# Side-chain chemistry of a minibinder against a cofactor biosynthesis protein

An exposed β-strand asks two things of a binder: backbone hydrogen bonds must line up along it, and the surrounding side chains must find compatible partners. At this site on the dinitrogenase iron-molybdenum cofactor biosynthesis domain-containing protein of Leptolyngbyaceae, those side chains mixed aromatic rings with positive charges.

Target sequence: MKLLLANEADCRFFKFWHGDRVCNGINYQGEMFLQFHSFSVRRRDQAYEVGSKLLDRGISVLISCSQQEYILGVSLRGNWWKGNEPENQRLLQEIQNLEAALVVRQAQDEG

Starting sequence of the 87-residue minibinder: MEEEEEEEEEEFEKMLREFLEALRERGIDVKEEVVEKFIEKIRKKGALIVFEIDEDGHLIFKANNPEDLWDSLAEAVEDFYELLKEQ

Predicted structure:
Amino acid sequence: MKLLLANEADCRFFKFWHGDRVCNGINYQGEMFLQFHSFSVRRRDQAYEVGSKLLDRGISVLISCSQQEYILGVSLRGNWWKGNEPENQRLLQEIQNLEAALVVRQAQDEG
Amino acid sequence: MEEEEEEEEEEFEKMLREFLEALRERGIDVKEEVVEKFIEKIRKKGALIVFEIDEDGHLIFKANNPEDLWDSLAEAVEDFYELLKEQ
């Protein structure tokens, strides 16, 4: 498992349908990531903290860096996102809970 | 058999026209022959059924089994960006 740092200019953004939702994807050097959360530049430490938590769960991550934001992506390879086995369903739920907490934090910081 | 081939050719031509129009609407000026090669390559990968271009010029994929196709999707994204360079 690894954390990758990339300049946003080297990332190729795309979208894909999964079920009835449109998801945001990131292609970096042929590796595929799901855009998980965008952090303002003043939240850099939080982006690394969350990335570290995801690595502890066995998920490879990408941080796409620009002057405006850090975009944290989670690898689309492997079993975590499939949700078709109990272990994967538990991991997916933990990731969704983490995302929900980040949304709350962001709203509080902006409010 | 012949009717199925005609339907596939009609669907290919419709997909090509729609994709070319989407590129033109977004100001992306690419030769039709380059776009045709891209779409033919993507169609031969099998499970990629539908793709579009959003308002920002990003590729949108609709695939039946995306988890089995991540390598093909990665290649398609890279091929699309190479297509943009050839204008």

All structures and outcomes were computed, so every statement about binding is a prediction and none is a measurement. Each mutant was made from the best design so far, the incumbent, and compared with it.

## E2N and E6L

Binder residues E2, in the opening loop, and E6, in helix 1, had no lasting contact with the target. The mutant came out ahead in the prediction and became the incumbent. Neither new residue engaged the target, so contacts did not explain the gain.

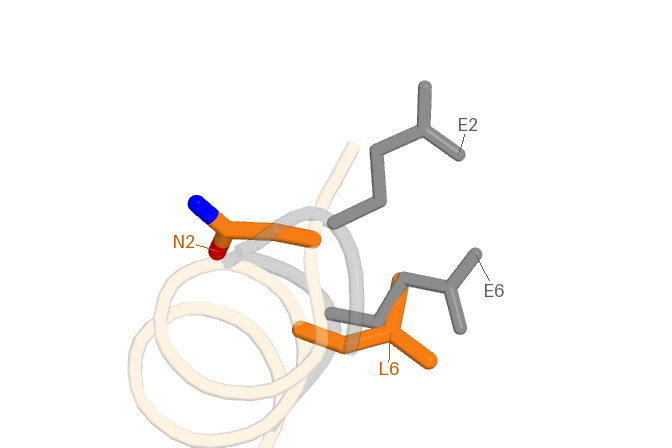
E2N and E6L, with old side chains in gray and new ones in orange; target residues, blue elsewhere, are too distant to appear. Throughout, dashed lines are the polar contacts of just the one model drawn; some don't hold up in repeat predictions, and the text doesn't count them.

## F61I

In binder strand 2, F61 lay against target F14 and F16 and made backbone hydrogen bonds with K15 and W17. Isoleucine came out about level in the prediction and was not kept. It preserved all these contacts, suggesting that a hydrophobic side chain sufficed without a ring.

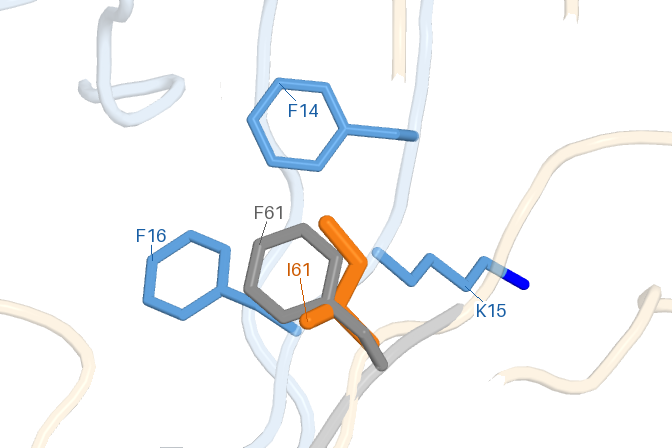
F61I beside target F14, K15 and F16.

## E67R

E67, in binder helix 3, rested against target W81 and K82. With arginine there, the mutant fell far behind in the prediction. It could not be placed reliably on the target, perhaps because the new positive charge faced K82.

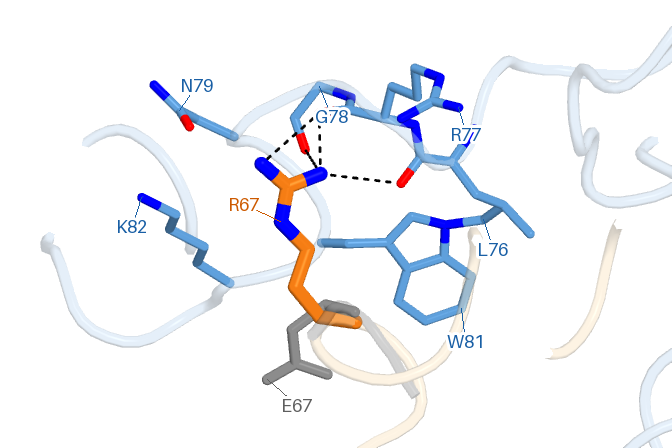
E67R with target L76, R77, W81 and K82.

## A74F

Binder A74, in helix 3, sat against target G30 and M32, and its backbone hydrogen-bonded to N27. The prediction put phenylalanine far behind. No dependable binding arrangement emerged; the ring was probably too large for so close an approach.

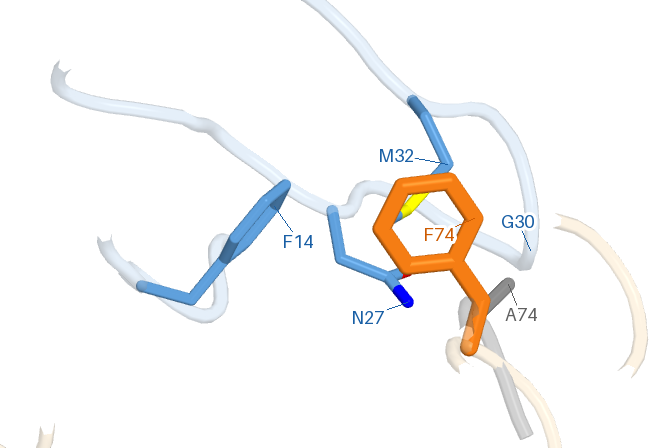
A74F overlaid on the incumbent's pose, near target F14, N27, G30 and M32.

## I60T and D71N

I60, in binder strand 2, touched target K15, while D71, in helix 3, formed a salt bridge with target R77. This mutant came out far behind in the prediction, with its placement uncertain. Reduced hydrophobic contact, the lost charge or both could have been responsible.

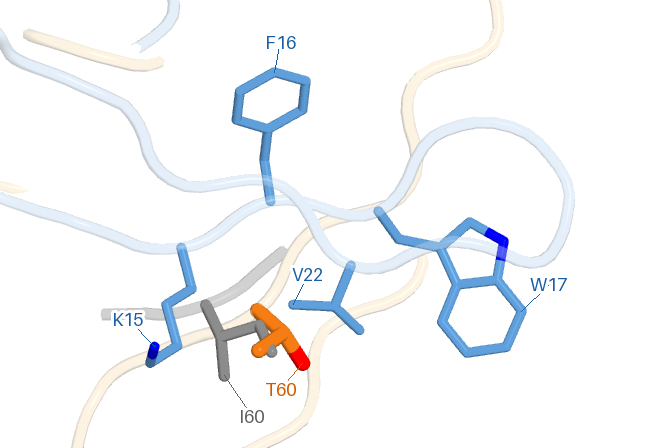
I60T beside target K15, F16, W17 and V22.

## L59Q and A63Y

Binder L59, in strand 2, paired its backbone with target K15, whereas loop residue A63 had no regular target partner. Together the edits left the mutant far behind in the prediction, without a trustworthy complex. Glutamine can make the same backbone bonds, so disturbed binder folding or crowding by tyrosine seemed likelier causes.

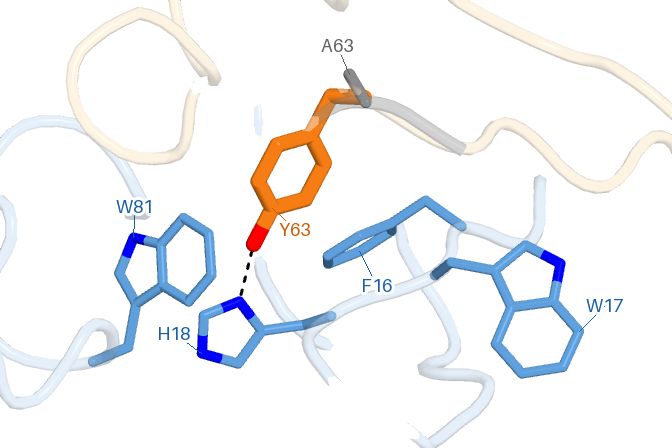
A63Y near target F16, W17, H18 and W81.

## H58L

H58, in binder strand 2, leaned on target F13. Leucine came out ahead in the prediction and was carried forward. It met the same ring, and its nonpolar surface plausibly suited phenylalanine better than the polar imidazole had.

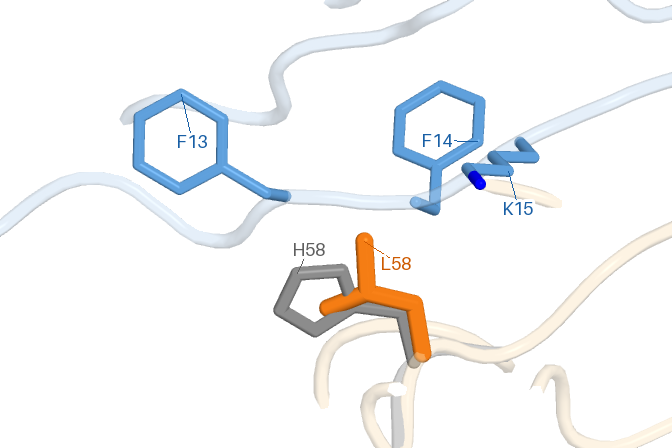
H58L beside target F13, F14 and K15.

## D54N

From binder strand 1, D54 lay against target K15 and formed a salt bridge with it. The asparagine mutant finished far behind in the prediction and had no well-defined binding position. Because asparagine is nearly the same size but neutral, the result pointed to the negative charge as important.

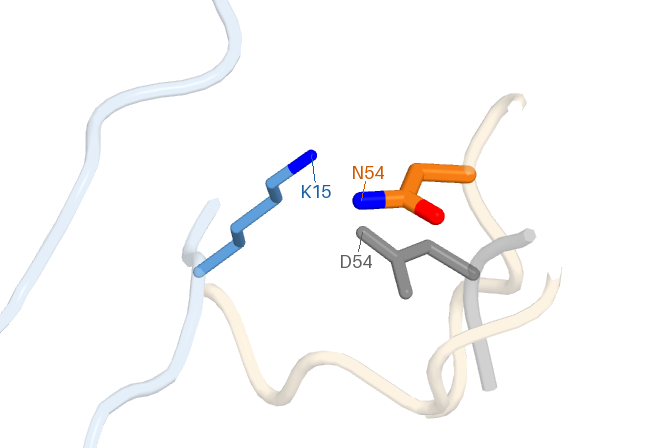
D54N overlaid on the incumbent's pose, with target K15.

## L58V

The binder's newly installed L58, in contact with target F13, was shortened to valine. The prediction was about even, and leucine stayed. Valine touched target F14 and K15 instead, while binder E52 gained a hydrogen bond to target W17 and binder D54 lost its packing against K15. These shifts may have offset one another.

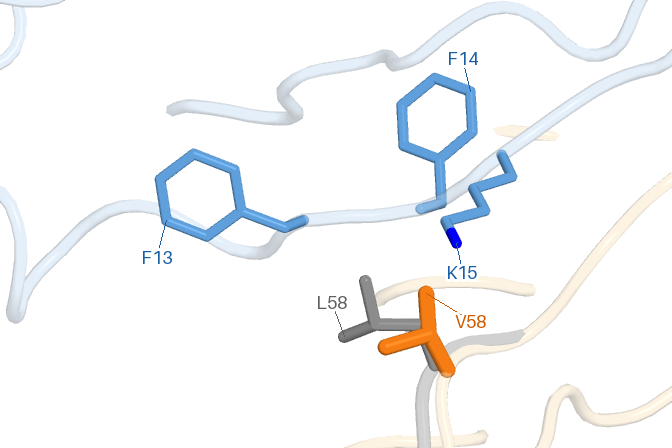
L58V beside target F13, F14 and K15.

## A74L and E78S

In binder helix 3, A74 met target N27, G30 and M32, while E78 only grazed N27 and G30. The pair came out far behind in the prediction, with no reliable docking. Crowding at position 74 would fit the phenylalanine result, although this mutant could not separate it from the serine's effect.

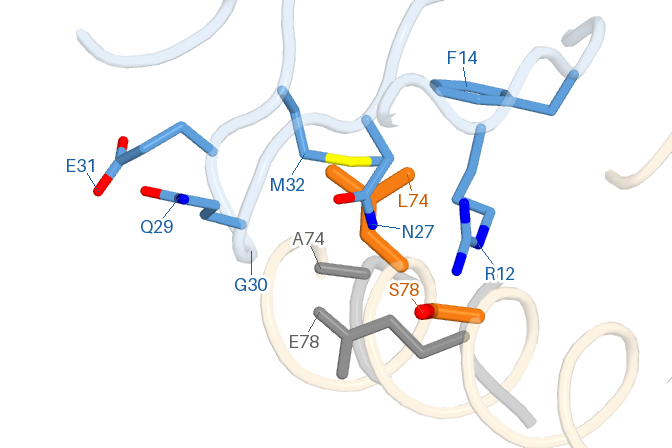
A74L and E78S overlaid on the incumbent's pose, near target R12, N27, G30 and M32.

## L58K and E78Q

Binder L58 rested on target F13, and binder E78 lay at the fringe of target N27 and G30. In the prediction, the mutant trailed far behind. Lysine only brushed target F13 and K15, glutamine skimmed N27, Q29 and G30, and binder A74 lost contact with G30. Weaker hydrophobic packing or a more positive binder beside a basic surface could account for this.

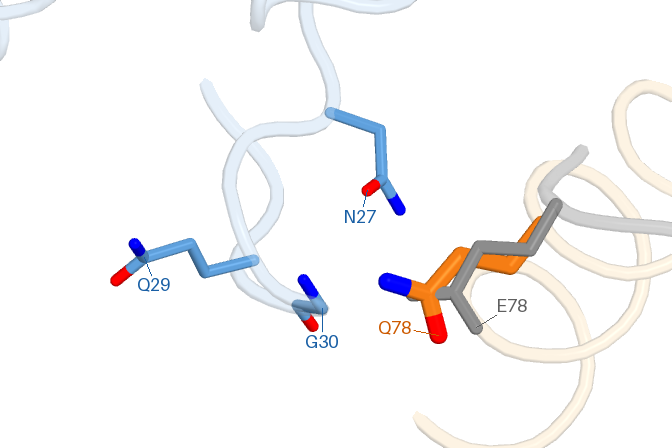
E78Q near target N27, Q29 and G30.

## W70L

W70, in binder helix 3, nestled among target F16, M32, L76 and W81 and hydrogen-bonded to the L76 backbone. Leucine came out far behind in the prediction. The complex became uncertain, probably because the smaller side chain could neither span this hydrophobic patch nor donate the indole's hydrogen bond.

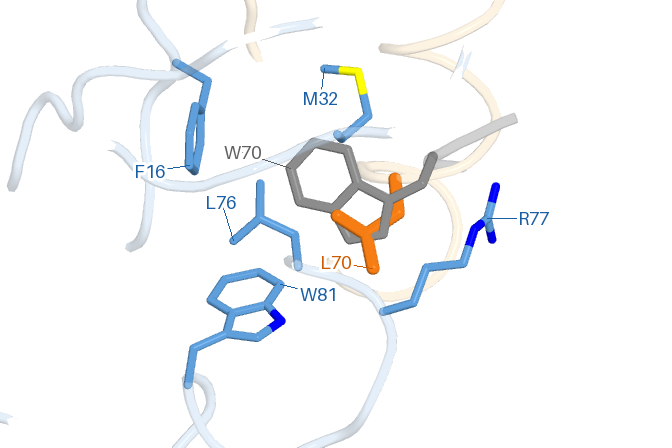
W70L among target F16, M32, L76, R77 and W81.

## I60V and A74G

These edits each removed a carbon, from binder I60 against target K15 and from binder A74 beside target N27, G30 and M32. The prediction placed the mutant far behind and gave no secure binding mode. Glycine may have loosened the helix or left a gap, but valine's share remained unknown.

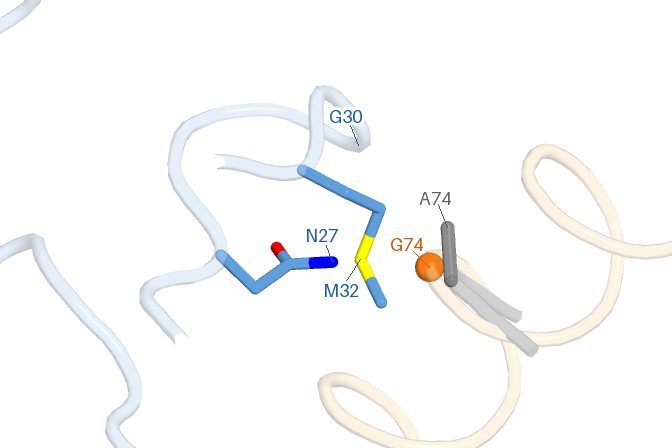
A74G near target N27, G30 and M32.

## A74L

Binder A74, close against target N27, G30 and M32, was changed to leucine alone. This mutant fell far behind in the prediction and lacked a credible placement. Leucine was therefore enough to cause a large setback without E78S, supporting the inference that there was little room here.

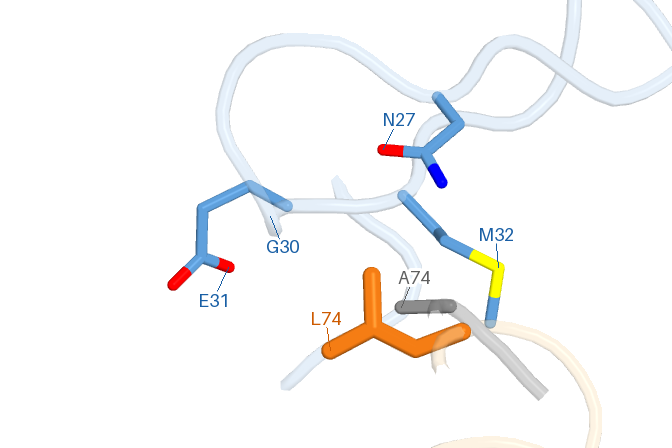
A74L near target N27, G30, E31 and M32.

## L73I

L73, in binder helix 3, made only glancing contact with target M32. Its isomer came out ahead in the prediction, giving a new incumbent. Isoleucine settled against target F14 and M32, and binder W70 also reached F14, although binder A74 and V77 lost their respective contacts with target G30 and N27. Branching nearer the backbone apparently improved the fit to the hydrophobic patch.

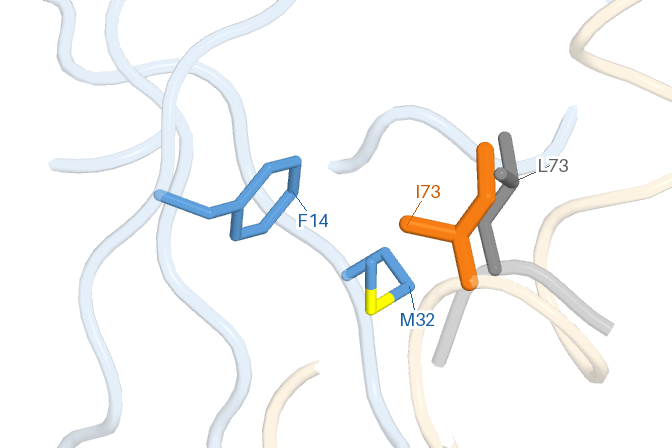
L73I beside target F14 and M32.

## K62R and W70L

K62, in binder strand 2, lay along target W17, while binder W70 contacted target F14, F16, M32 and L76. The mutant ended far behind in the prediction, with its position unresolved. Since W70L alone had done the same, losing tryptophan was the likely cause.

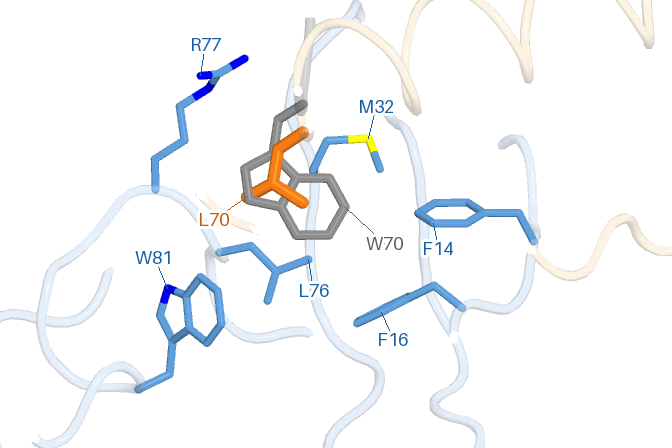
W70L among target F14, F16, M32, L76, R77 and W81.

## E3F and K62R

Binder E3, in helix 1, made no consistent target contact, and binder K62 touched target W17. This mutant drew roughly level in the prediction, leaving the incumbent in place. Phenylalanine found no target partner and arginine kept the W17 contact, suggesting that either long, positive side chain suited the indole.

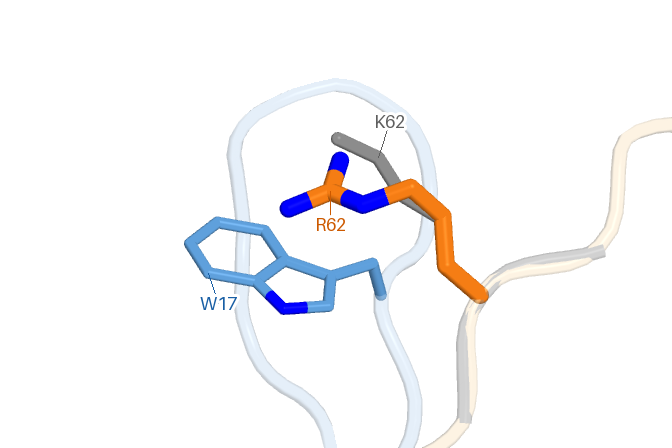
K62R beside target W17.

## Y81W

Binder Y81, in helix 3, lay against target R12 and hydrogen-bonded to the backbone of F13. Tryptophan came out behind in the prediction. It retained the R12 contact but lost the hydrogen bond, which probably depended on tyrosine's hydroxyl. Binder D56 also lost a salt bridge with target K15, and binder I60 parted from target W17 and V22, hinting at a wider shift.

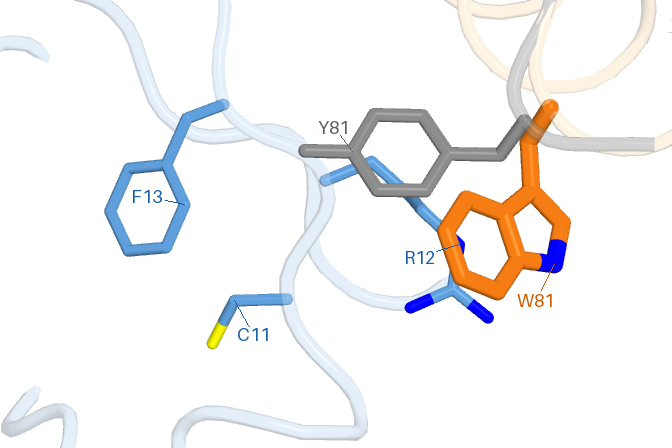
Binder Y81W near target C11, R12 and F13.

## The final design and the target's preferences

The best design carried E2N, E6L, H58L and L73I. It came out far ahead of the start in the prediction, with a confidently modelled interface.

Final sequence: MNEEELEEEEEFEKMLREFLEALRERGIDVKEEVVEKFIEKIRKKGALIVFEIDEDGLLIFKANNPEDLWDSIAEAVEDFYELLKEQ

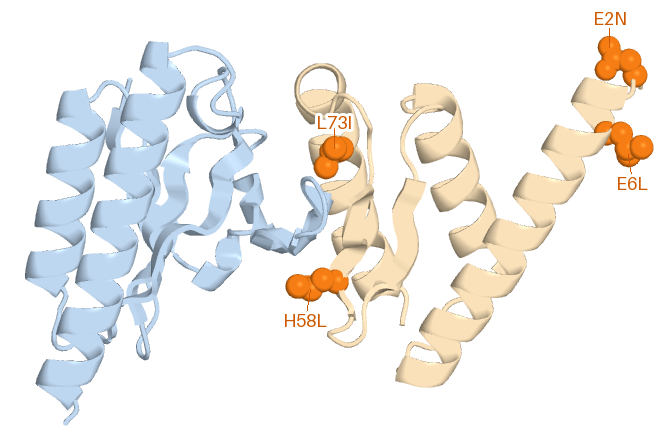
The final complex, with the target in pale blue, the binder in pale orange and side chains changed from the start as orange spheres.

The predictions favored a binder strand paired through the backbone of positions 59 and 61 with target K15 and W17. Along it, they preferred leucine or valine at 58 and accepted phenylalanine or isoleucine at 61. In helix 3, they favored tryptophan at 70 and isoleucine at 73 over the target's hydrophobic patch around F14 and M32, alanine at the tight position 74, and tyrosine at 81 to reach the target backbone.

Around this core, binder D54 and D56 paired with target K15, E67 with target K82, D71 with target R77, and E78 with target R12, though single edits supported the need for an acid only at 54 and 67. The predictions argued against neutralizing 54, reversing the charge at 67, shrinking 70, enlarging 74 or replacing the tyrosine at 81 with tryptophan.